The target was TonB from Alteromonadales.

Target sequence: MQDKLSLFKANAFKSPSRCDSEFTKAQNARYKISAPFQVQYPISALRDKKEGFVNMEFDLSQDGIPININIIESYPERMFNRESERNLSRARYELKSAGISTNNTCLSVQLNYFLQDKT

Starting binder: SRRLFRELRRIKREIARADSAEDLIRLWREFDRVARELAREDPEVFQNLSSWELTNIVFNRILLRLLEHGQYDLYRELQREAGGYPGPDDDDDQ

All structures and binding outcomes here were predicted from modeled interfaces, and none was measured.

## Step 1: N56R and N60I

The N56R/N60I variant's affinity was estimated to be far lower than that of the baseline, the starting binder. Both helix 4 asparagines had hydrogen-bonded to the backbone of target V39. The variant could not be placed reliably, so its contacts were unknown. Isoleucine has no side-chain hydrogen bonds to offer and arginine is much longer, so either may have spoiled this anchor. The baseline stood.

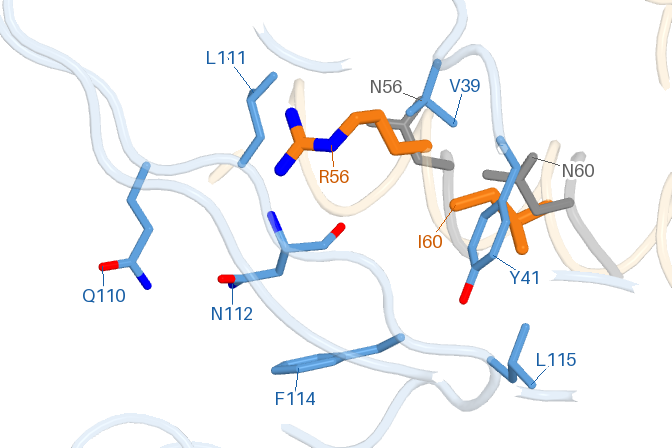
N56R and N60I near target V39, Y41 and F114, with old side chains gray, new ones orange and target residues blue. Dashes in these pictures mark polar contacts in a single prediction; the text follows the consensus of the predictions, so the two can differ.

## Step 2: I57V, F59W and Q79P

I57V, F59W and Q79P were together predicted to reduce affinity and were dropped. In helix 4, the smaller V57 lost target M1 and L115, while W59 stayed against target Q38. In helix 5, P79 gave up the hydrogen bond to target Q40, and proline may also have distorted the helix. The binder moved, and its N60 traded the backbone of target V39 for that of F114.

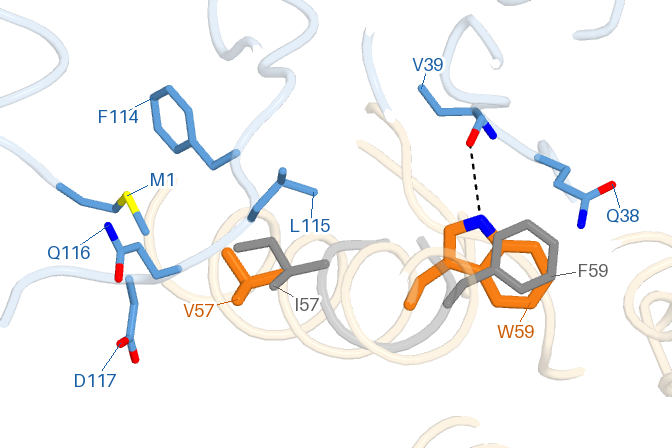
I57V and F59W with target Q38, F114, L115 and D117.

## Step 3: N56E, I57V and G83D

Set against the baseline, the predicted affinity of N56E/I57V/G83D came out about even. Although the binder shifted, E56 preserved the backbone hydrogen bond to target V39, and V57 still lay along target F114 to D117. Loop residue D83 only grazed target Q40. Keeping those helix 4 contacts may explain the tolerance. The baseline was retained.

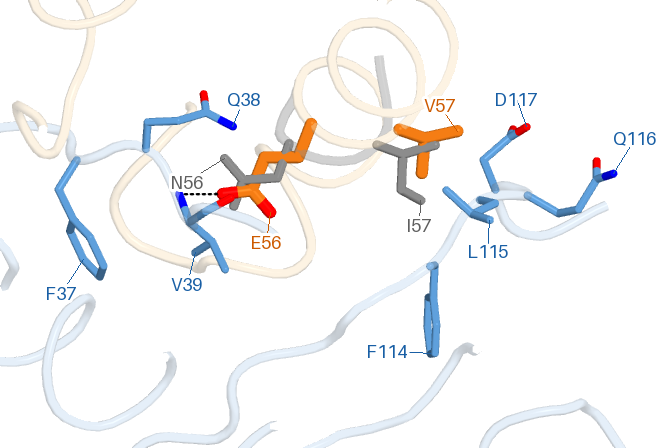
N56E and I57V with target V39 and F114 to D117.

## Step 4: Q47D and Q79N

Q47D with Q79N was predicted to stabilize the complex, and this variant became the baseline. In helix 3, D47 gave up glutamine's contacts with target K32 and I33 and merely brushed target K96. N79 kept its backbone hydrogen bond to target Q40 and added one through its side chain. The shorter amide may have fitted better, or an acid may have suited the nearby target lysines; the effects were not separated.

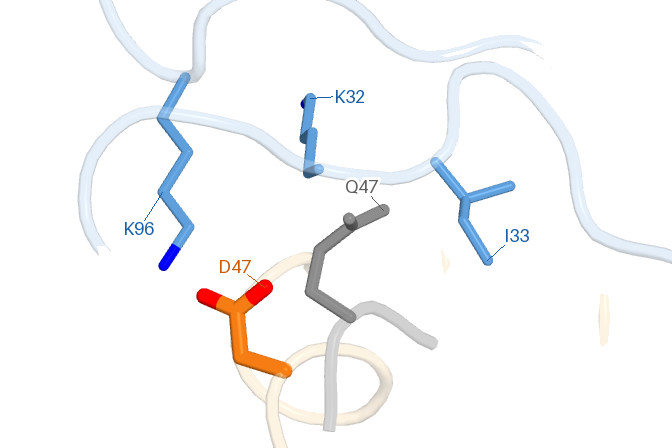
Q47D with target K32, I33 and K96.

## Step 5: I57L and N79I

The affinity of I57L/N79I was estimated to be lower than the baseline's, so neither replacement was kept. Leucine, branching differently, lost target F114, and binder R61 lost its hydrogen bond to the backbone of target L115. I79 touched target Q40 without hydrogen bonding, suggesting that nonpolar contact was a poor substitute there.

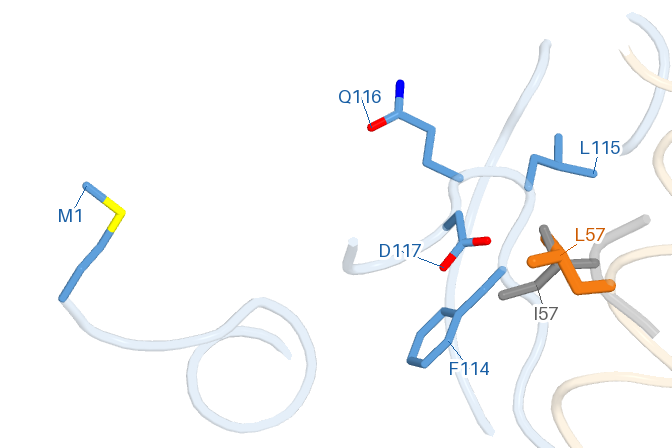
I57L with target F114, L115, Q116 and D117.

## Step 6: F59W and L63I

The prediction classed F59W with L63I as affinity-reducing, and the baseline stayed. In helix 4, W59 still rested on target Q38 and I63 drew closer to target L46. However, binder N56 lost its hydrogen bond to target V39, and binder W28 left target Q38. The larger ring may have disturbed its neighbors.

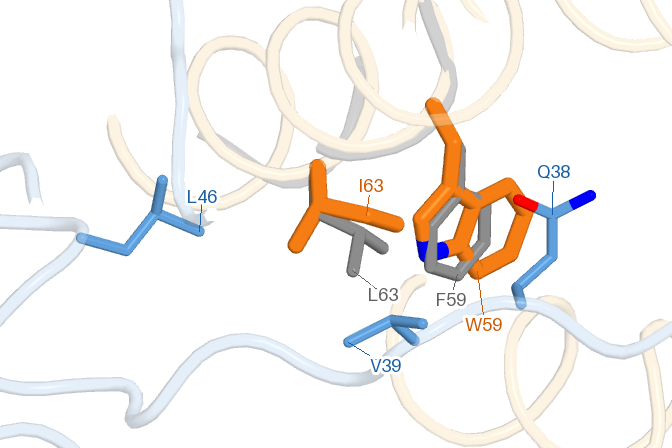
F59W and L63I with target Q38, V39 and L46.

## Step 7: K12S, D47E and G83V

The K12S/D47E/G83V variant came out ahead of the baseline in predicted affinity and replaced it. Glutamate, one carbon longer than aspartate, reached target K32 and formed a salt bridge. S12 in helix 1 gave up lysine's salt bridge to target D117, and V83 only skimmed target P36 and Q38. Binder W52 also gained a hydrogen bond to the backbone of target F37. The new bridge was a plausible contributor, though it was not isolated.

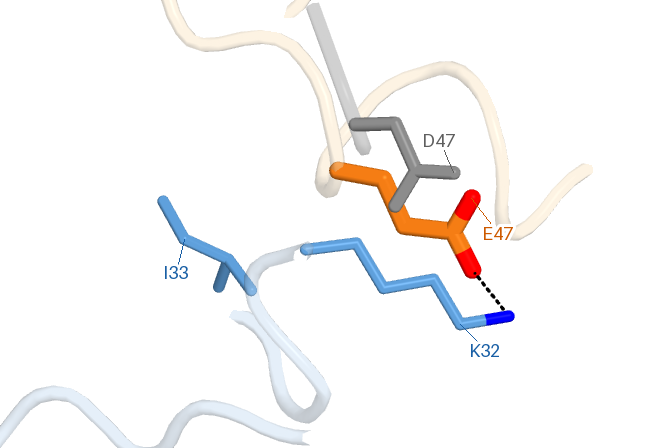
D47E with target K32 and I33, the old binder overlaid on the new pose.

## Step 8: L63Y, N79L and D93A

L63Y, N79L and D93A were predicted to destabilize the complex severely and were discarded. Y63 gained a hydrogen bond to target Q38, but L79 lost the one to target Q40. In the binder's tail, A93 removed salt bridges to target R82 and R86, and binder E47 also parted from target K32. These polar losses probably outweighed the gain.

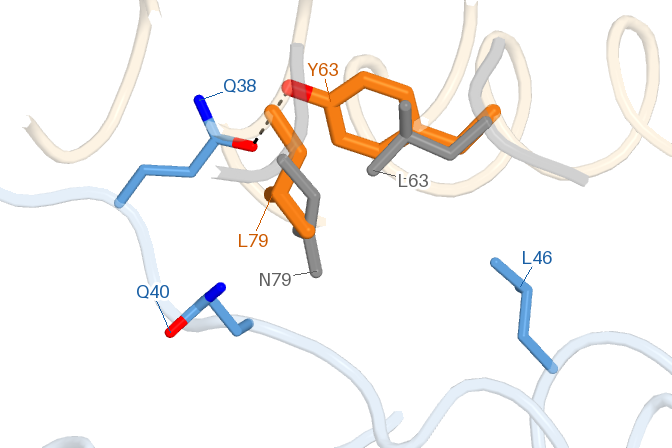
L63Y and N79L with target Q38, Q40 and L46.

## Step 9: A39F and T55V

For A39F with T55V, affinity was estimated to fall below the baseline's, which stood. In helix 2, F39 extended alanine's contact with target P36 to target A35. V55 in helix 4 remained at the fringe of target Q38, as threonine had. The contacts did not explain the decline.

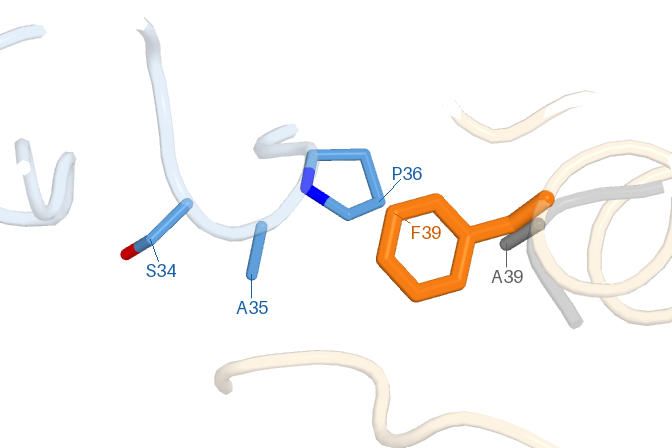
A39F with target S34, A35 and P36.

## Step 10: N48T, E53D and Y72W

N48T, E53D and Y72W were predicted to reduce affinity sharply and were not kept. Loop residue T48 hardly reached target I33. In helix 4, the shorter D53 still hydrogen-bonded to target N112 but lost target F114. W72 in helix 5 kept target I43 and added target R47. Binder E47 switched from target K32 to K96, and binder W52 lost its backbone partner, target F37, so the cost may have been spread across the interface.

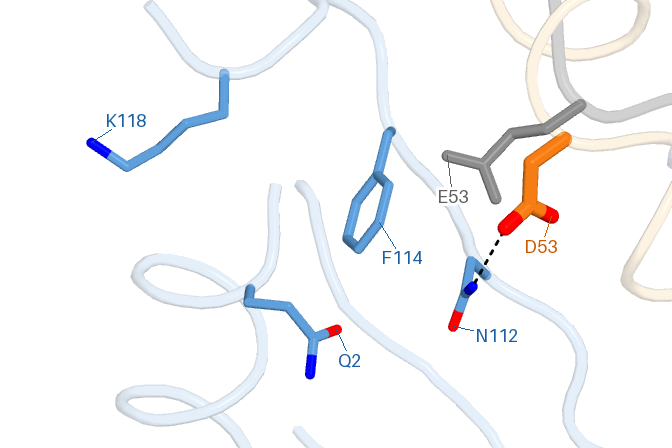
E53D with target N112 and F114.

## Step 11: E47N, L67F and Y85F

Against the baseline, E47N/L67F/Y85F came out far behind in predicted affinity and was set aside. Neutral N47 exchanged the salt bridge to target K32 for a hydrogen bond to the backbone of target I33. F67 in helix 4 left the hydrophobic target pair I43 and L46 for R47. Loop residue F85, lacking tyrosine's hydroxyl, moved from target P36 and R90 to Q38. Any of these lost pairings could have mattered.

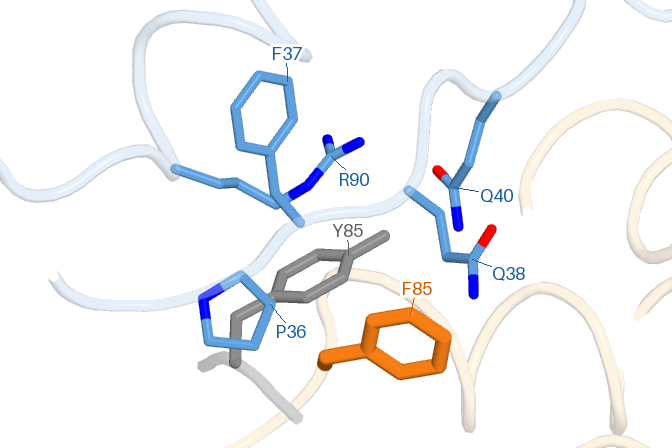
Y85F with target P36, Q38 and R90.

## Step 12: E53A, N56K and F59Y

The modeled outcome of E53A, N56K and F59Y was a much less stable complex, leaving the baseline in place. A53 was too short for target N112 and F114, K56 lost the backbone hydrogen bond to target V39, and Y59 withdrew from target Q38 and Q40. The binder also shifted. Both lysine and arginine at 56 had now accompanied large predicted losses, whereas glutamate had been tolerated, hinting that positive charge was unsuitable there.

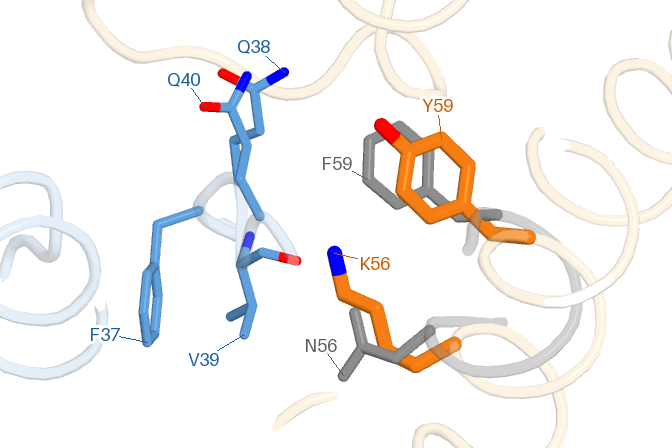
N56K and F59Y with target Q38, V39 and Q40.

## Step 13: A39F and E53D

The A39F/E53D variant's estimated affinity was below the baseline's, and it was dropped. F39 spread across target S34 to P36, while D53 kept target F114 but lost the hydrogen bond to target N112. The binder moved, breaking the bridge from its E47 to target K32. Here and in step 10, aspartate seemed too short to serve both of glutamate's partners.

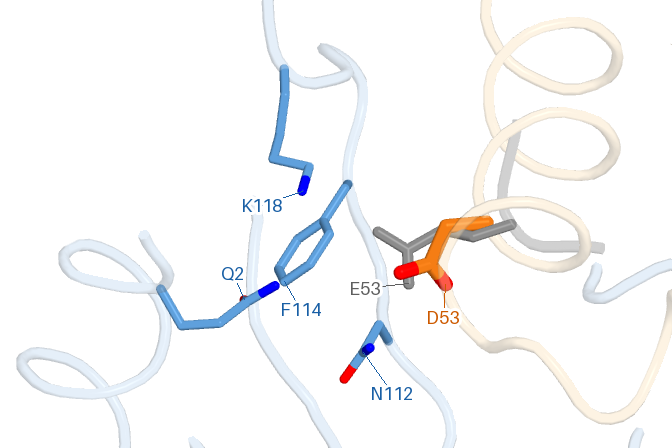
E53D with target N112 and F114.

## Step 14: F46Y, E47D and L63I

F46Y, E47D and L63I were classed as strongly affinity-reducing in the prediction and were not carried forward. In helix 3, F46 had covered target I33 to P36, but Y46 lost S34 and A35. D47 fell short of a salt bridge with target K32. I63 again met target L46, while binder N60 and N79 lost their hydrogen bonds to target V39 and Q40. Aspartate had been part of a predicted gain in step 4, but there it replaced glutamine and had no bridge to lose.

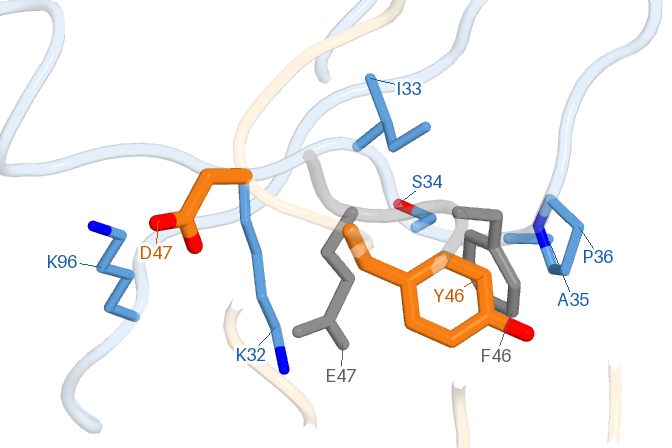
F46Y and E47D with target K32, I33, A35 and P36.

## Step 15: E47W, W52I and G84F

In predicted affinity, E47W/W52I/G84F trailed the baseline by a wide margin and was discarded. W47 abandoned target K32 for P36. In helix 4, I52 lost tryptophan's contact with target P36 and, having no ring NH, its hydrogen bond to target F37. Loop residue F84 reached target Q38, but the added nonpolar contacts apparently did not compensate.

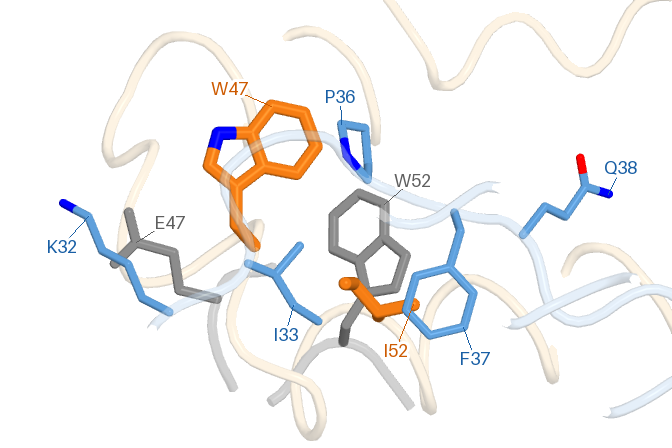
E47W and W52I with target K32, P36 and F37.

## Step 16: A39V, F46R and L49Y

A39V, F46R and L49Y were predicted to destabilize the complex, so the baseline held. Binder V39 stayed against target P36, but R46 kept only glancing contact with the stretch that phenylalanine had covered. In helix 4, Y49 kept target F37 and exchanged target I33 for V39 and L111. A flexible, charged side chain at 46 probably suited this largely nonpolar patch poorly.

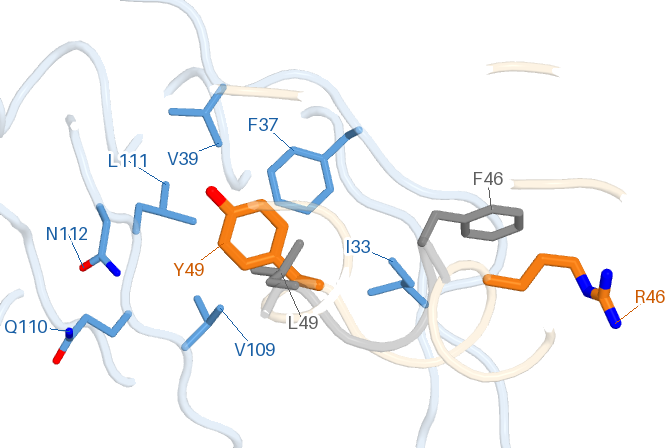
F46R and L49Y with target I33, F37, V39 and L111.

## What the predictions favored

The best design came from step 7 and carried K12S, Q47E, Q79N and G83V. Its modeled interface was confident, and its predicted binding was far better than the starting binder's.

Final binder: SRRLFRELRRISREIARADSAEDLIRLWREFDRVARELAREDPEVFENLSSWELTNIVFNRILLRLLEHGQYDLYRELNREAVGYPGPDDDDDQ

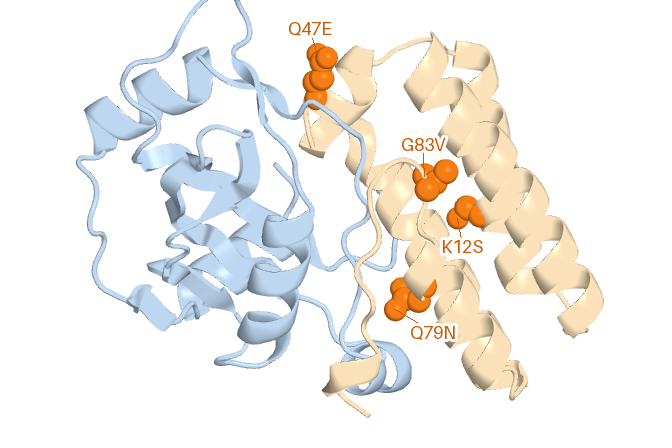
The final complex, with the target pale blue, the binder pale orange and side chains differing from the start as orange spheres.

Every step combined replacements, so individual preferences remained inferences. The predictions favored a helix 4 that read the target's backbone: W52 bonding to target F37, and N56 and N60 to target V39. Around these they favored binder E53 spanning target N112 and F114, I57 against target F114 to Q116, F59 against target Q38 and Q40, and aliphatic L67 against target I43 and L46.

Beyond that helix, they favored phenylalanine at 46 over target I33 to P36, glutamate at 47 to reach target K32, a small amide at 79 beside target Q40, and an acid at 93 facing target R82 and R86. They argued against positive charge at 56, shorter residues at 53, larger ones at 39 or 59, and proline or aliphatic residues at 79. Added bulk that cost an existing hydrogen bond or salt bridge was generally disfavored.